The target was the arabinose operon regulatory protein from Pseudomonadota, possibly a single domain of it: MMTYRDAWFELALLTNGRSFPRHTHDEFVISANLSGLETVWLDGETFVATNDMVTTYNPDQLQGSDNEFDRWQCASLYVHPRAFEHYFHQTFRFSRGWNPSAQLASELKQLVTSDLDDSTRQERIILLLAGLMENQHHVPSQGQVKEAERITRIKDGLLNDLSDVPTLDQLAQQENLSVAHLVRSFNQAVGLPPLAWLMQRRMCKARELLRQGTAISQVAGDVGFADQAHFTKAFNRYNAMTPGQFRRINF

The starting design was a 63-residue minibinder: DLIKLFKKLYKELNDEERKKVQKEISEIYEYAYEIGVTSIDSEIFFKILVIVIKYILKRRKQQ

Predicted complex (target, then binder):
């Protein structure tokens, strides 16, 4: 349902959405979910759009989404491709489609839910765009950049050879941290401790190899298990089925 | 795949659980933004999946 339109902007409230196959728009699209979750595919990446973020799409950017798995309502703002040139005297394109900000999400939702006159609505749209442009230019602090780089090095070290994984002591020494510090920092950044995260990556690789038809004993070795019995126990623990059962379901 | 599994498990949650899951997912993306993550990958989906499984297992223990 369209709630506002002028030469540069259109606002709509979308309800009871469905899967949107991959498509493009001539306008920028800027969205905030009032309720429900949405999975968004954008240029080969998939993310989950929550109520505390703004999703942004550039003109002609290939995009798709699915919201059929939840009760979904969304405020959508369509922006003329030359609006940034008109209002901000510069060309602009979003460098990422996910923009966490409860404040910006709330501002977009209010554009469709509040009783505003047209000039107030237009001014708030311009302010929303300015806020999104600033959000897109966020530069993490030097400490945050160093932490992200450290986490990347640890991940790379763990994944370099699944059959010859460094110890936590070795990784901690490499990064000049205690083991406890390493584990906490990694868990905060990634959501799992390093070795638990590595196990998830081993299971991802194992599932891929099983789908390709690789023998179960070979899969166990390829993902770093000493034998098939240990692999089968871990696989069952993480996937709620044995490797053999998994293969039967996926073939 | 992971996306299909997430959607299947999420549908099993009640409204209160879904609100809590959404909050926790938002926190994952907020932290990623704060530390300058430039690309979303399967790790984010594993974290999201773990959150959903946590609430399903909690319900099963209470039954």
């Amino acid at each position: 349902m369209m709630t506002y339109r002028d030469a540069w902007f259109e606002l709509a409230l979308l309800t009871n959405g469905r899967s949107f196959p991959r498509h493009t728009h001539d306008e920028f699209v800027i969205s905030a979910n009032l309720s429900g979750l949405e999975t968004v595919w954008l240029d080969g990446e998939t993310f989950v759009a929550t109520n505390d973020m703004v999703t942004t799409y550039n003109p002609d950017q290939l995009q798709g989404s699915d919201n059929e798995f939840d009760r979904w309502q969304c405020a959508s703002l369509y922006v003329h491709p030359r609006a940034f040139e008109h209002y901000f005297h510069q060309t602009f394109r979003f460098s990422r489609g996910w923009n966490p900000s409860a404040q910006l999400a709330s501002e977009l939702k209010q554009l469709v839910t509040s009783d505003l006159d047209d000039s107030t609505r237009q001014e708030r749209i311009i302010l929303l765009l300015a806020g999104l442009m600033e959000n897109q230019h966020h530069v993490p602090s030097q400490g945050q950049v160093k932490e992200a780089e450290r986490i990347t090095r640890i991940k790379d070290g763990l994944l370099n050879d699944l059959s010859d994984v460094p110890t936590l002591d070795q990784l901690a020494q490499q990064e000049n941290l205690s083991v406890a510090h390493l584990v906490r920092s990694f868990n905060q950044a990634v959501g799992l401790p390093p070795l638990a995260w590595l196990m998830q990556r081993r299971m991802c690789k194992a599932r891929e190899l099983l789908r390709q038809g690789t023998a179960i004993s070979q899969v166990a070795g390829d993902v770093g298990f000493a034998d098939q019995a240990h692999f089968t126990k871990a696989f069952n623990r993480y996937n709620a089925m044995t490797p053999g059962q998994f293969r039967r379901i996926n073939f | 795949d992971l996306i299909k599994l997430f959607k299947k498990l999420y549908k099993e949650l009640n409204d209160e659980e879904r609100k809590k899951v959404q909050k926790e997912i938002s926190e994952i993306y907020e932290y990623a933004y704060e530390i300058g993550v430039t690309s979303i990958d399967s790790e984010i989906f594993f974290k999201i999946l773990v959150i959903v499984i946590k609430y399903i297992l909690k319900r099963r223990k209470q039954q």

The site lay across target strands bearing Thr46, Phe47, Val48, Met53, Trp98 and Pro100, bordered by loops bearing Leu37, Thr50, Phe69 and Arg96. All three binder helices reached the target. Nothing was assayed: the structures and every effect on binding were model predictions. Each trial was built on, and compared with, the best design so far, here called the working design.

## Trial 1: Y33E/F45K

Binder Tyr33, in helix 2, lay against target Arg96, Pro100 and His138 and hydrogen-bonded to Asn135. Binder Phe45, in helix 3, covered target Thr46, Phe47 and Val48. With Y33E/F45K, the binder was predicted to hold the target about as firmly, and the working design stayed.

In a shifted pose, Glu33 formed a salt bridge with target Arg96 and touched Trp98 and Pro100, while Lys45 hydrogen-bonded to the backbone of target Thr46. These polar contacts may have offset the lost aromatic packing.

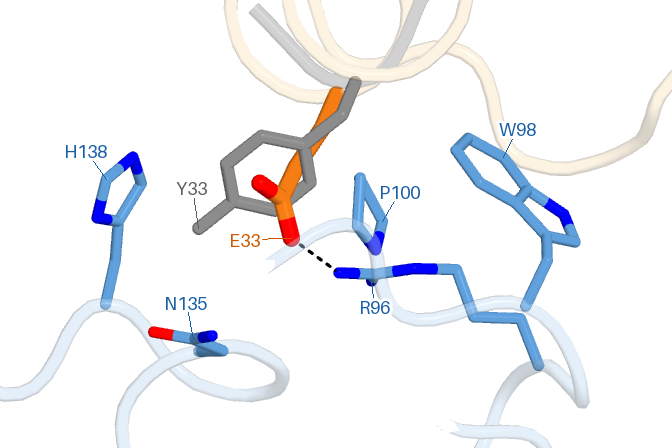
Y33E near target Arg96, Trp98, Pro100 and Asn135, with the old side chain gray, the new one orange and target residues blue. Each close-up shows one of several predicted models, with close polar atoms joined by dashes; a bond that most other predictions lack is treated as absent in the text.

## Trial 2: F6H/G36A/I40Y

Binder Phe6, in helix 1, rested on target Thr39, Val48 and Phe69. In the binder's loop, Gly36 grazed target Pro140, and Ile40 sat on target Phe47 and Trp98 with a backbone hydrogen bond to Glu45. Following F6H/G36A/I40Y, modelled binding was far worse, and the variant was dropped.

No reliable pose emerged. A polar histidine on a largely nonpolar patch, a crowding tyrosine or a loop deprived of its flexible glycine could each have been responsible.

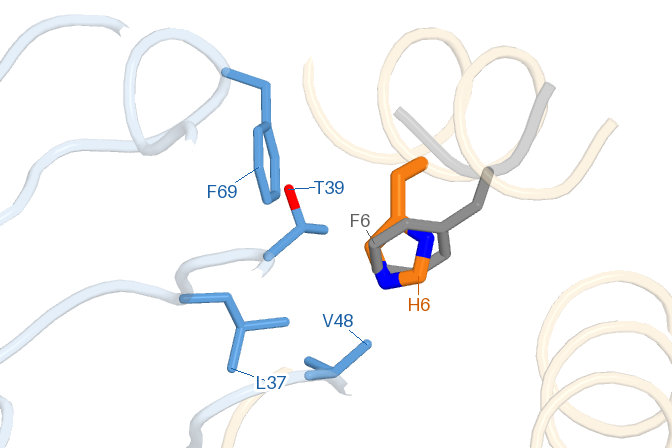
F6H, overlaid on the earlier pose, beside target Leu37, Thr39, Val48 and Phe69.

## Trial 3: S26P/E43R

Binder Ser26, in helix 2, hydrogen-bonded to target Thr50. Binder Glu43, in helix 3, made a salt bridge with target Lys155 and a hydrogen bond to Trp197. In predicted binding, the S26P/E43R variant was severely impaired, and it was set aside.

The model could not place it with confidence. Proline may have distorted helix 2, and arginine would have brought like charge toward target Lys155.

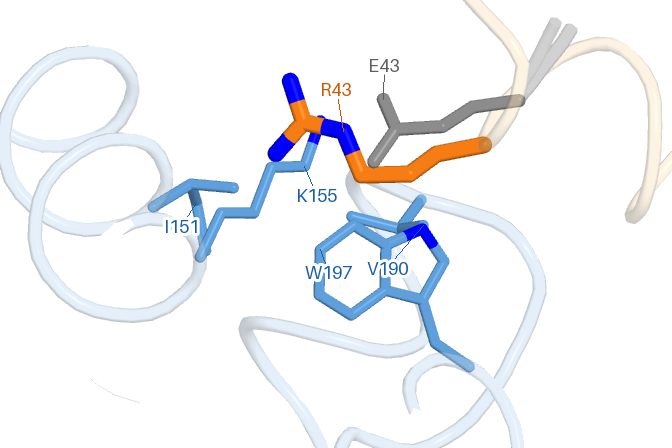
E43R, overlaid on the earlier pose, near target Lys155, Val190 and Trp197.

## Trial 4: R18Y/Y31H

In helix 2, binder Arg18 formed a salt bridge with target Asp70, and binder Tyr31 touched target Ala189. The binder was altered by R18Y/Y31H. Its computed grip stayed much as it was, so neither replacement was kept.

The pose moved. Tyr18 lay against target Gly36 and Phe69 and hydrogen-bonded to Asn51 and the Gly36 backbone, while His31 found no lasting partner. The tyrosine's contacts plausibly made up for those lost.

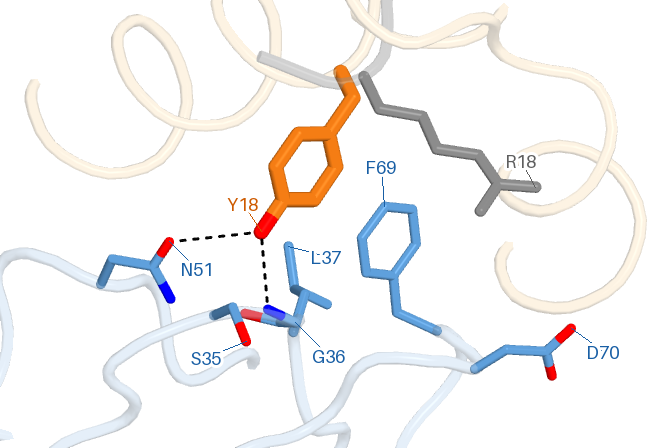
R18Y among target Gly36, Asn51, Phe69 and Asp70.

## Trial 5: I3P/Y33I

Binder Ile3, at the start of helix 1, touched target Thr46. Binder Tyr33 still reached target Arg96, Pro100, Asn135 and His138. The I3P/Y33I variant was expected to bind more tightly and became the working design.

Pro3 kept the contact with target Thr46, and a helix's first turn usually tolerates proline. Ile33 gave up target Asn135 and His138 and settled on Arg96, Trp98 and Pro100. Binder Tyr29 and Glu30 also gained target Pro100. Helix 2 may have seated better on this patch, though neither replacement was tested alone.

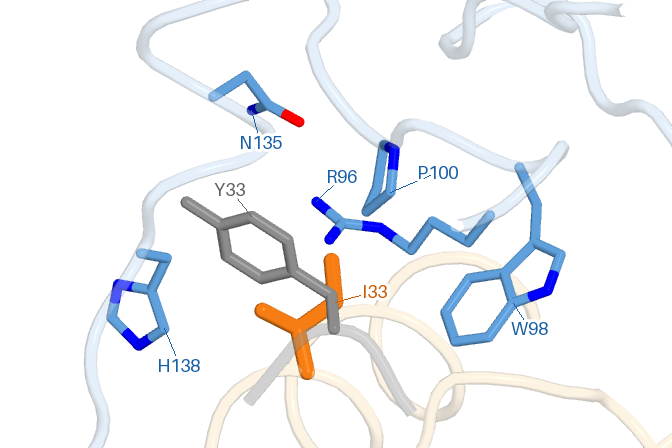
Y33I with target Arg96, Trp98, Pro100, Asn135 and His138.

## Trial 6: S39K

Binder Ser39, in the loop, only brushed target Glu45 and Trp98. With S39K, the modelled binder held the target about as firmly, and the replacement was not adopted.

Lys39 lay against target Glu45 without forming a salt bridge. Opposite charges in simple contact apparently added little.

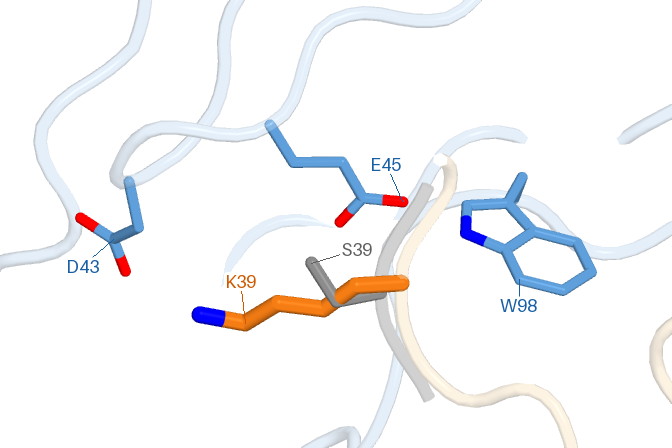
S39K near target Asp43, Glu45 and Trp98.

## Trial 7: Y29W/E30P/E43D

Binder Tyr29 lay on target Met53, Trp98 and Pro100 and hydrogen-bonded to the Val48 backbone. Binder Glu30 touched target Pro100, while binder Glu43 no longer had a steady partner. Following Y29W/E30P/E43D, predicted binding fell far below that of the working design, which stayed.

The complex had no trustworthy pose. Tryptophan may have been too bulky and lacked tyrosine's hydroxyl, but a proline in the middle of helix 2 was an equally plausible cause.

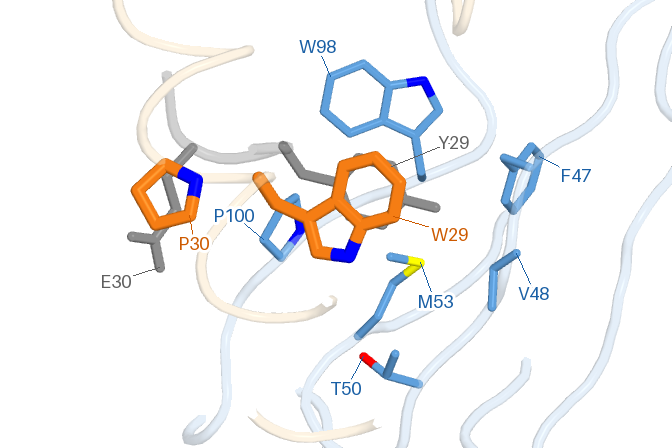
Y29W and E30P beside target Phe47, Val48, Met53, Trp98 and Pro100.

## Trial 8: Y10W/I33V

Binder Tyr10, in helix 1, touched target Leu37, and binder Ile33 covered target Arg96, Trp98 and Pro100. Computed binding of the Y10W/I33V variant was essentially unchanged, and it was not carried forward.

Trp10 added target Phe69, whereas the shorter Val33 lost target Arg96. The two effects may have cancelled, or both may have been small.

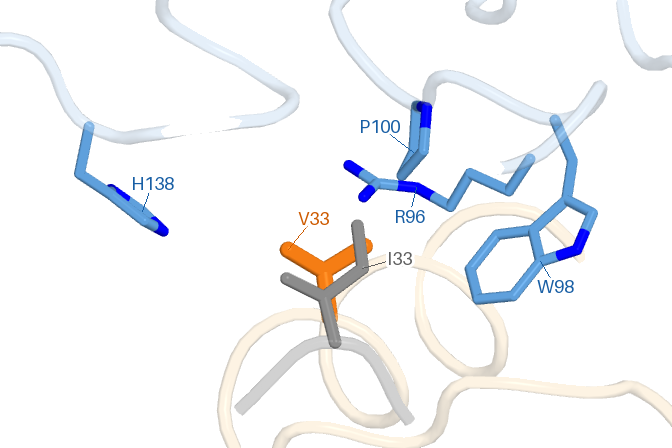
I33V near target Arg96, Trp98 and Pro100.

## Trial 9: Y10F

Binder Tyr10 again started from its contact with target Leu37. The binder was altered by Y10F, which removed only a hydroxyl. Its predicted grip was thereby loosened, and tyrosine stayed.

Phe10 touched both target Leu37 and Phe69, so the contacts did not explain the loss. Tyrosine and tryptophan each carry a polar group, which may suit this position better than a wholly nonpolar ring.

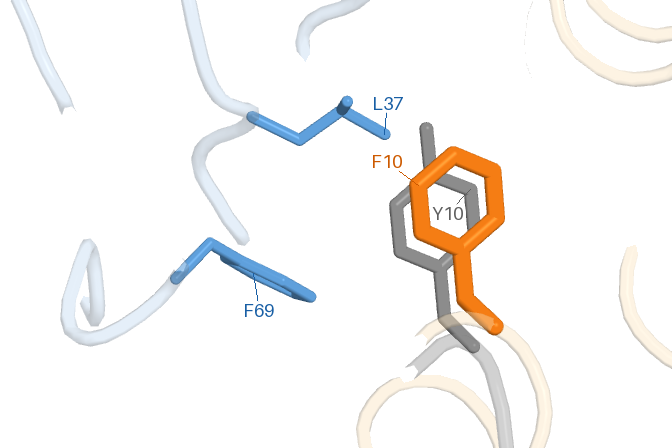
Y10F beside target Leu37 and Phe69.

## Trial 10: I25Y/D41E

Binder Ile25, in helix 2, rested on target Thr50, and binder Asp41, in the loop, had no consistent target contact. The I25Y/D41E variant was expected to bind far more weakly and was discarded.

No dependable pose was found. Tyrosine may not have fitted between helix 2 and the target, although lengthening Asp41 could also have disturbed the start of helix 3.

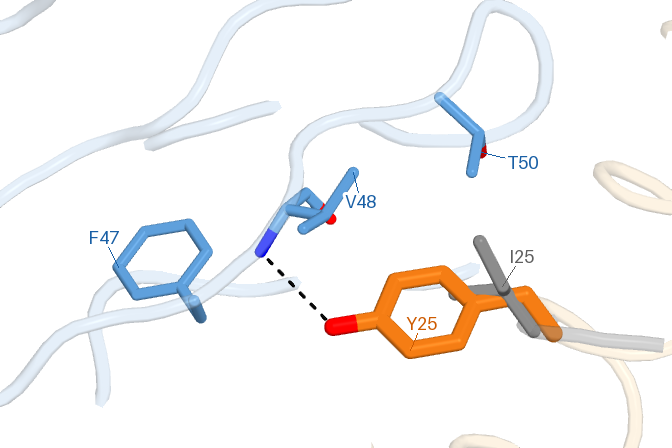
I25Y near target Phe47, Val48 and Thr50.

## Trial 11: F6Y/Q22R/S42L

Binder Phe6 sat on target Leu37, Val48 and Phe69. Binder Gln22 touched target Leu37 and Thr50 and hydrogen-bonded to the Asn51 backbone. Binder Ser42 had no regular partner. With F6Y/Q22R/S42L, the binder was predicted to hold the target far less firmly, and the working design stayed.

The model settled on no convincing pose. All three side chains grew, so crowding was possible. As in trial 2, position 6 had become more polar, again alongside other replacements.

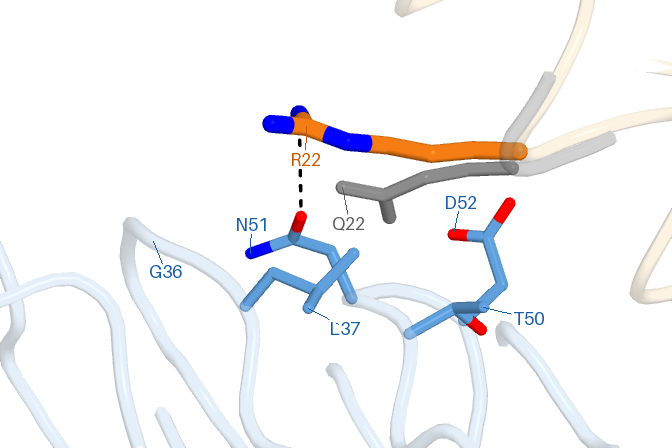
Q22R near target Leu37, Thr50 and Asn51.

## Trial 12: S26I/V37K

Binder Ser26 now only skimmed target Thr50, Asp52 and Pro100, and binder Val37, in the loop, touched target Trp98. Following S26I/V37K, the target was predicted to be bound better, and both replacements were kept.

Ile26 packed against target Asp52, Met53 and Pro100, while Lys37 scarcely reached target Trp98. Isoleucine probably filled space that serine had left open, though the pairing left its share uncertain.

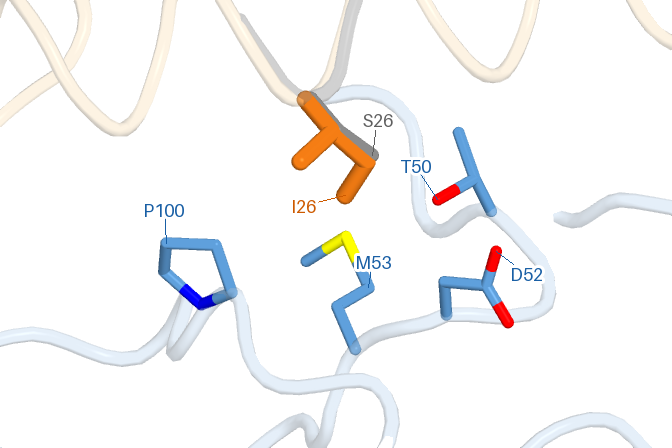
S26I among target Thr50, Asp52, Met53 and Pro100.

## Trial 13: E30N/I35K/S39K

Binder Glu30 touched target Pro100, binder Ile35 at the end of helix 2 had no steady target contact, and binder Ser39 brushed target Glu45 and Trp98. Modelled binding of the E30N/I35K/S39K variant was improved, and it became the working design.

Asn30 kept target Pro100, Lys35 made no lasting contact, and Lys39 met target Glu45. S39K alone had made little difference earlier, so the gain may have come from the other replacements or the combination. Added positive charge could have suited a site edged with acidic residues.

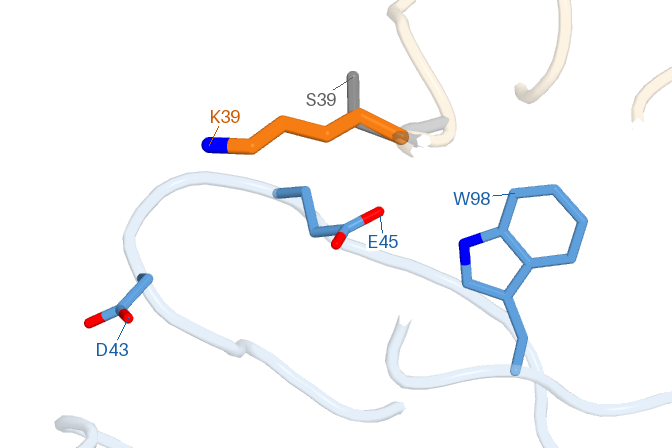
S39K with target Asp43, Glu45 and Trp98.

## Trial 14: Y55K

Binder Tyr55, in helix 3, had no persistent contact with the target. The binder was altered by Y55K. Its computed grip was thereby tightened, and the replacement was kept.

Lys55 did not engage the target either, so the effect was presumably indirect, through charge or helix packing. Binder Tyr10 gained target Phe69, binder Lys11 a hydrogen bond to the target Glu68 backbone, and binder Ile25 target Val48. Binder Gln22 lost its hydrogen bonds to target Asn51.

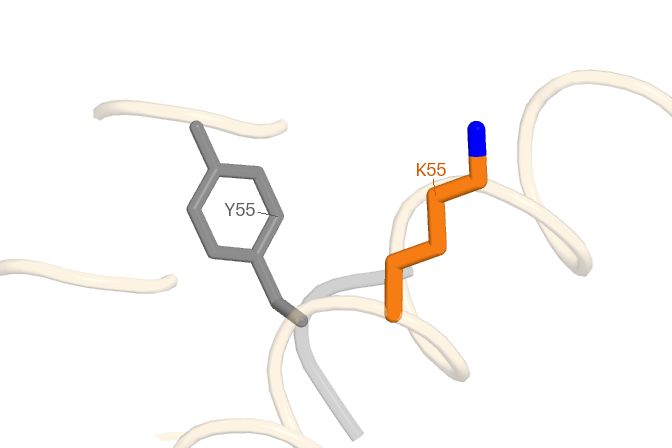
Y55K, with the old binder overlaid on the new pose and no target residue close enough to draw.

## Trial 15: K7P

Binder Lys7, in helix 1, formed salt bridges with target Asp66 and Glu68 and lay against Phe69. The K7P variant was expected to bind far more weakly and was rejected.

It could not be positioned reliably. Proline removed the charge behind both salt bridges and probably also bent the helix beside binder Phe6.

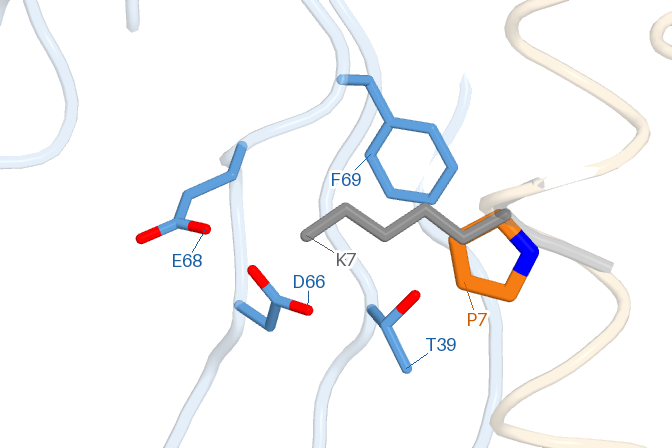
K7P, overlaid on the earlier pose, near target Asp66, Glu68 and Phe69.

## The resulting design

The best design came from trial 14 and carried I3P/S26I/E30N/Y33I/I35K/V37K/S39K/Y55K. It had a confidently modelled interface and was predicted to bind far better than the start.

Its sequence was: DLPKLFKKLYKELNDEERKKVQKEIIEIYNYAIEKGKTKIDSEIFFKILVIVIKKILKRRKQQ

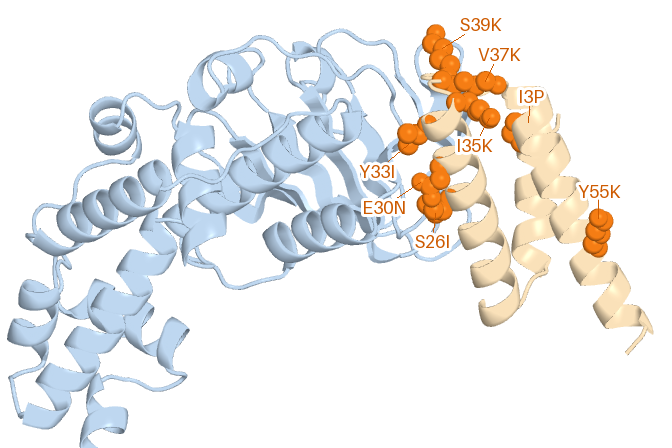
The whole final complex, with the target pale blue, the binder pale orange and side chains that differ from the start as orange spheres.

## What the target wants from a binder

The predictions favored nonpolar cover for target Phe47, Met53, Trp98 and Pro100, supplied by binder Ile26, Tyr29, Ile33 and Ile40, with Tyr29 also hydrogen-bonding to the target Val48 backbone. Binder Phe6, Ile25, Phe45 and Phe46 gathered around target Val48, and tyrosine was preferred to phenylalanine at binder position 10, beside target Leu37 and Phe69. Positive side chains suited the acidic edge, with binder Lys7 facing target Asp66 and Glu68, and binder Arg18 facing target Asp70. Lysine was also favored at binder position 55, away from the interface.

The predictions disfavored variants with proline inside a helix, at binder positions 7, 26 or 30, a more polar ring at 6, or larger side chains at 22, 25, 29 or 40. Of these replacements only K7P was tested alone, so the rest remained tentative warnings.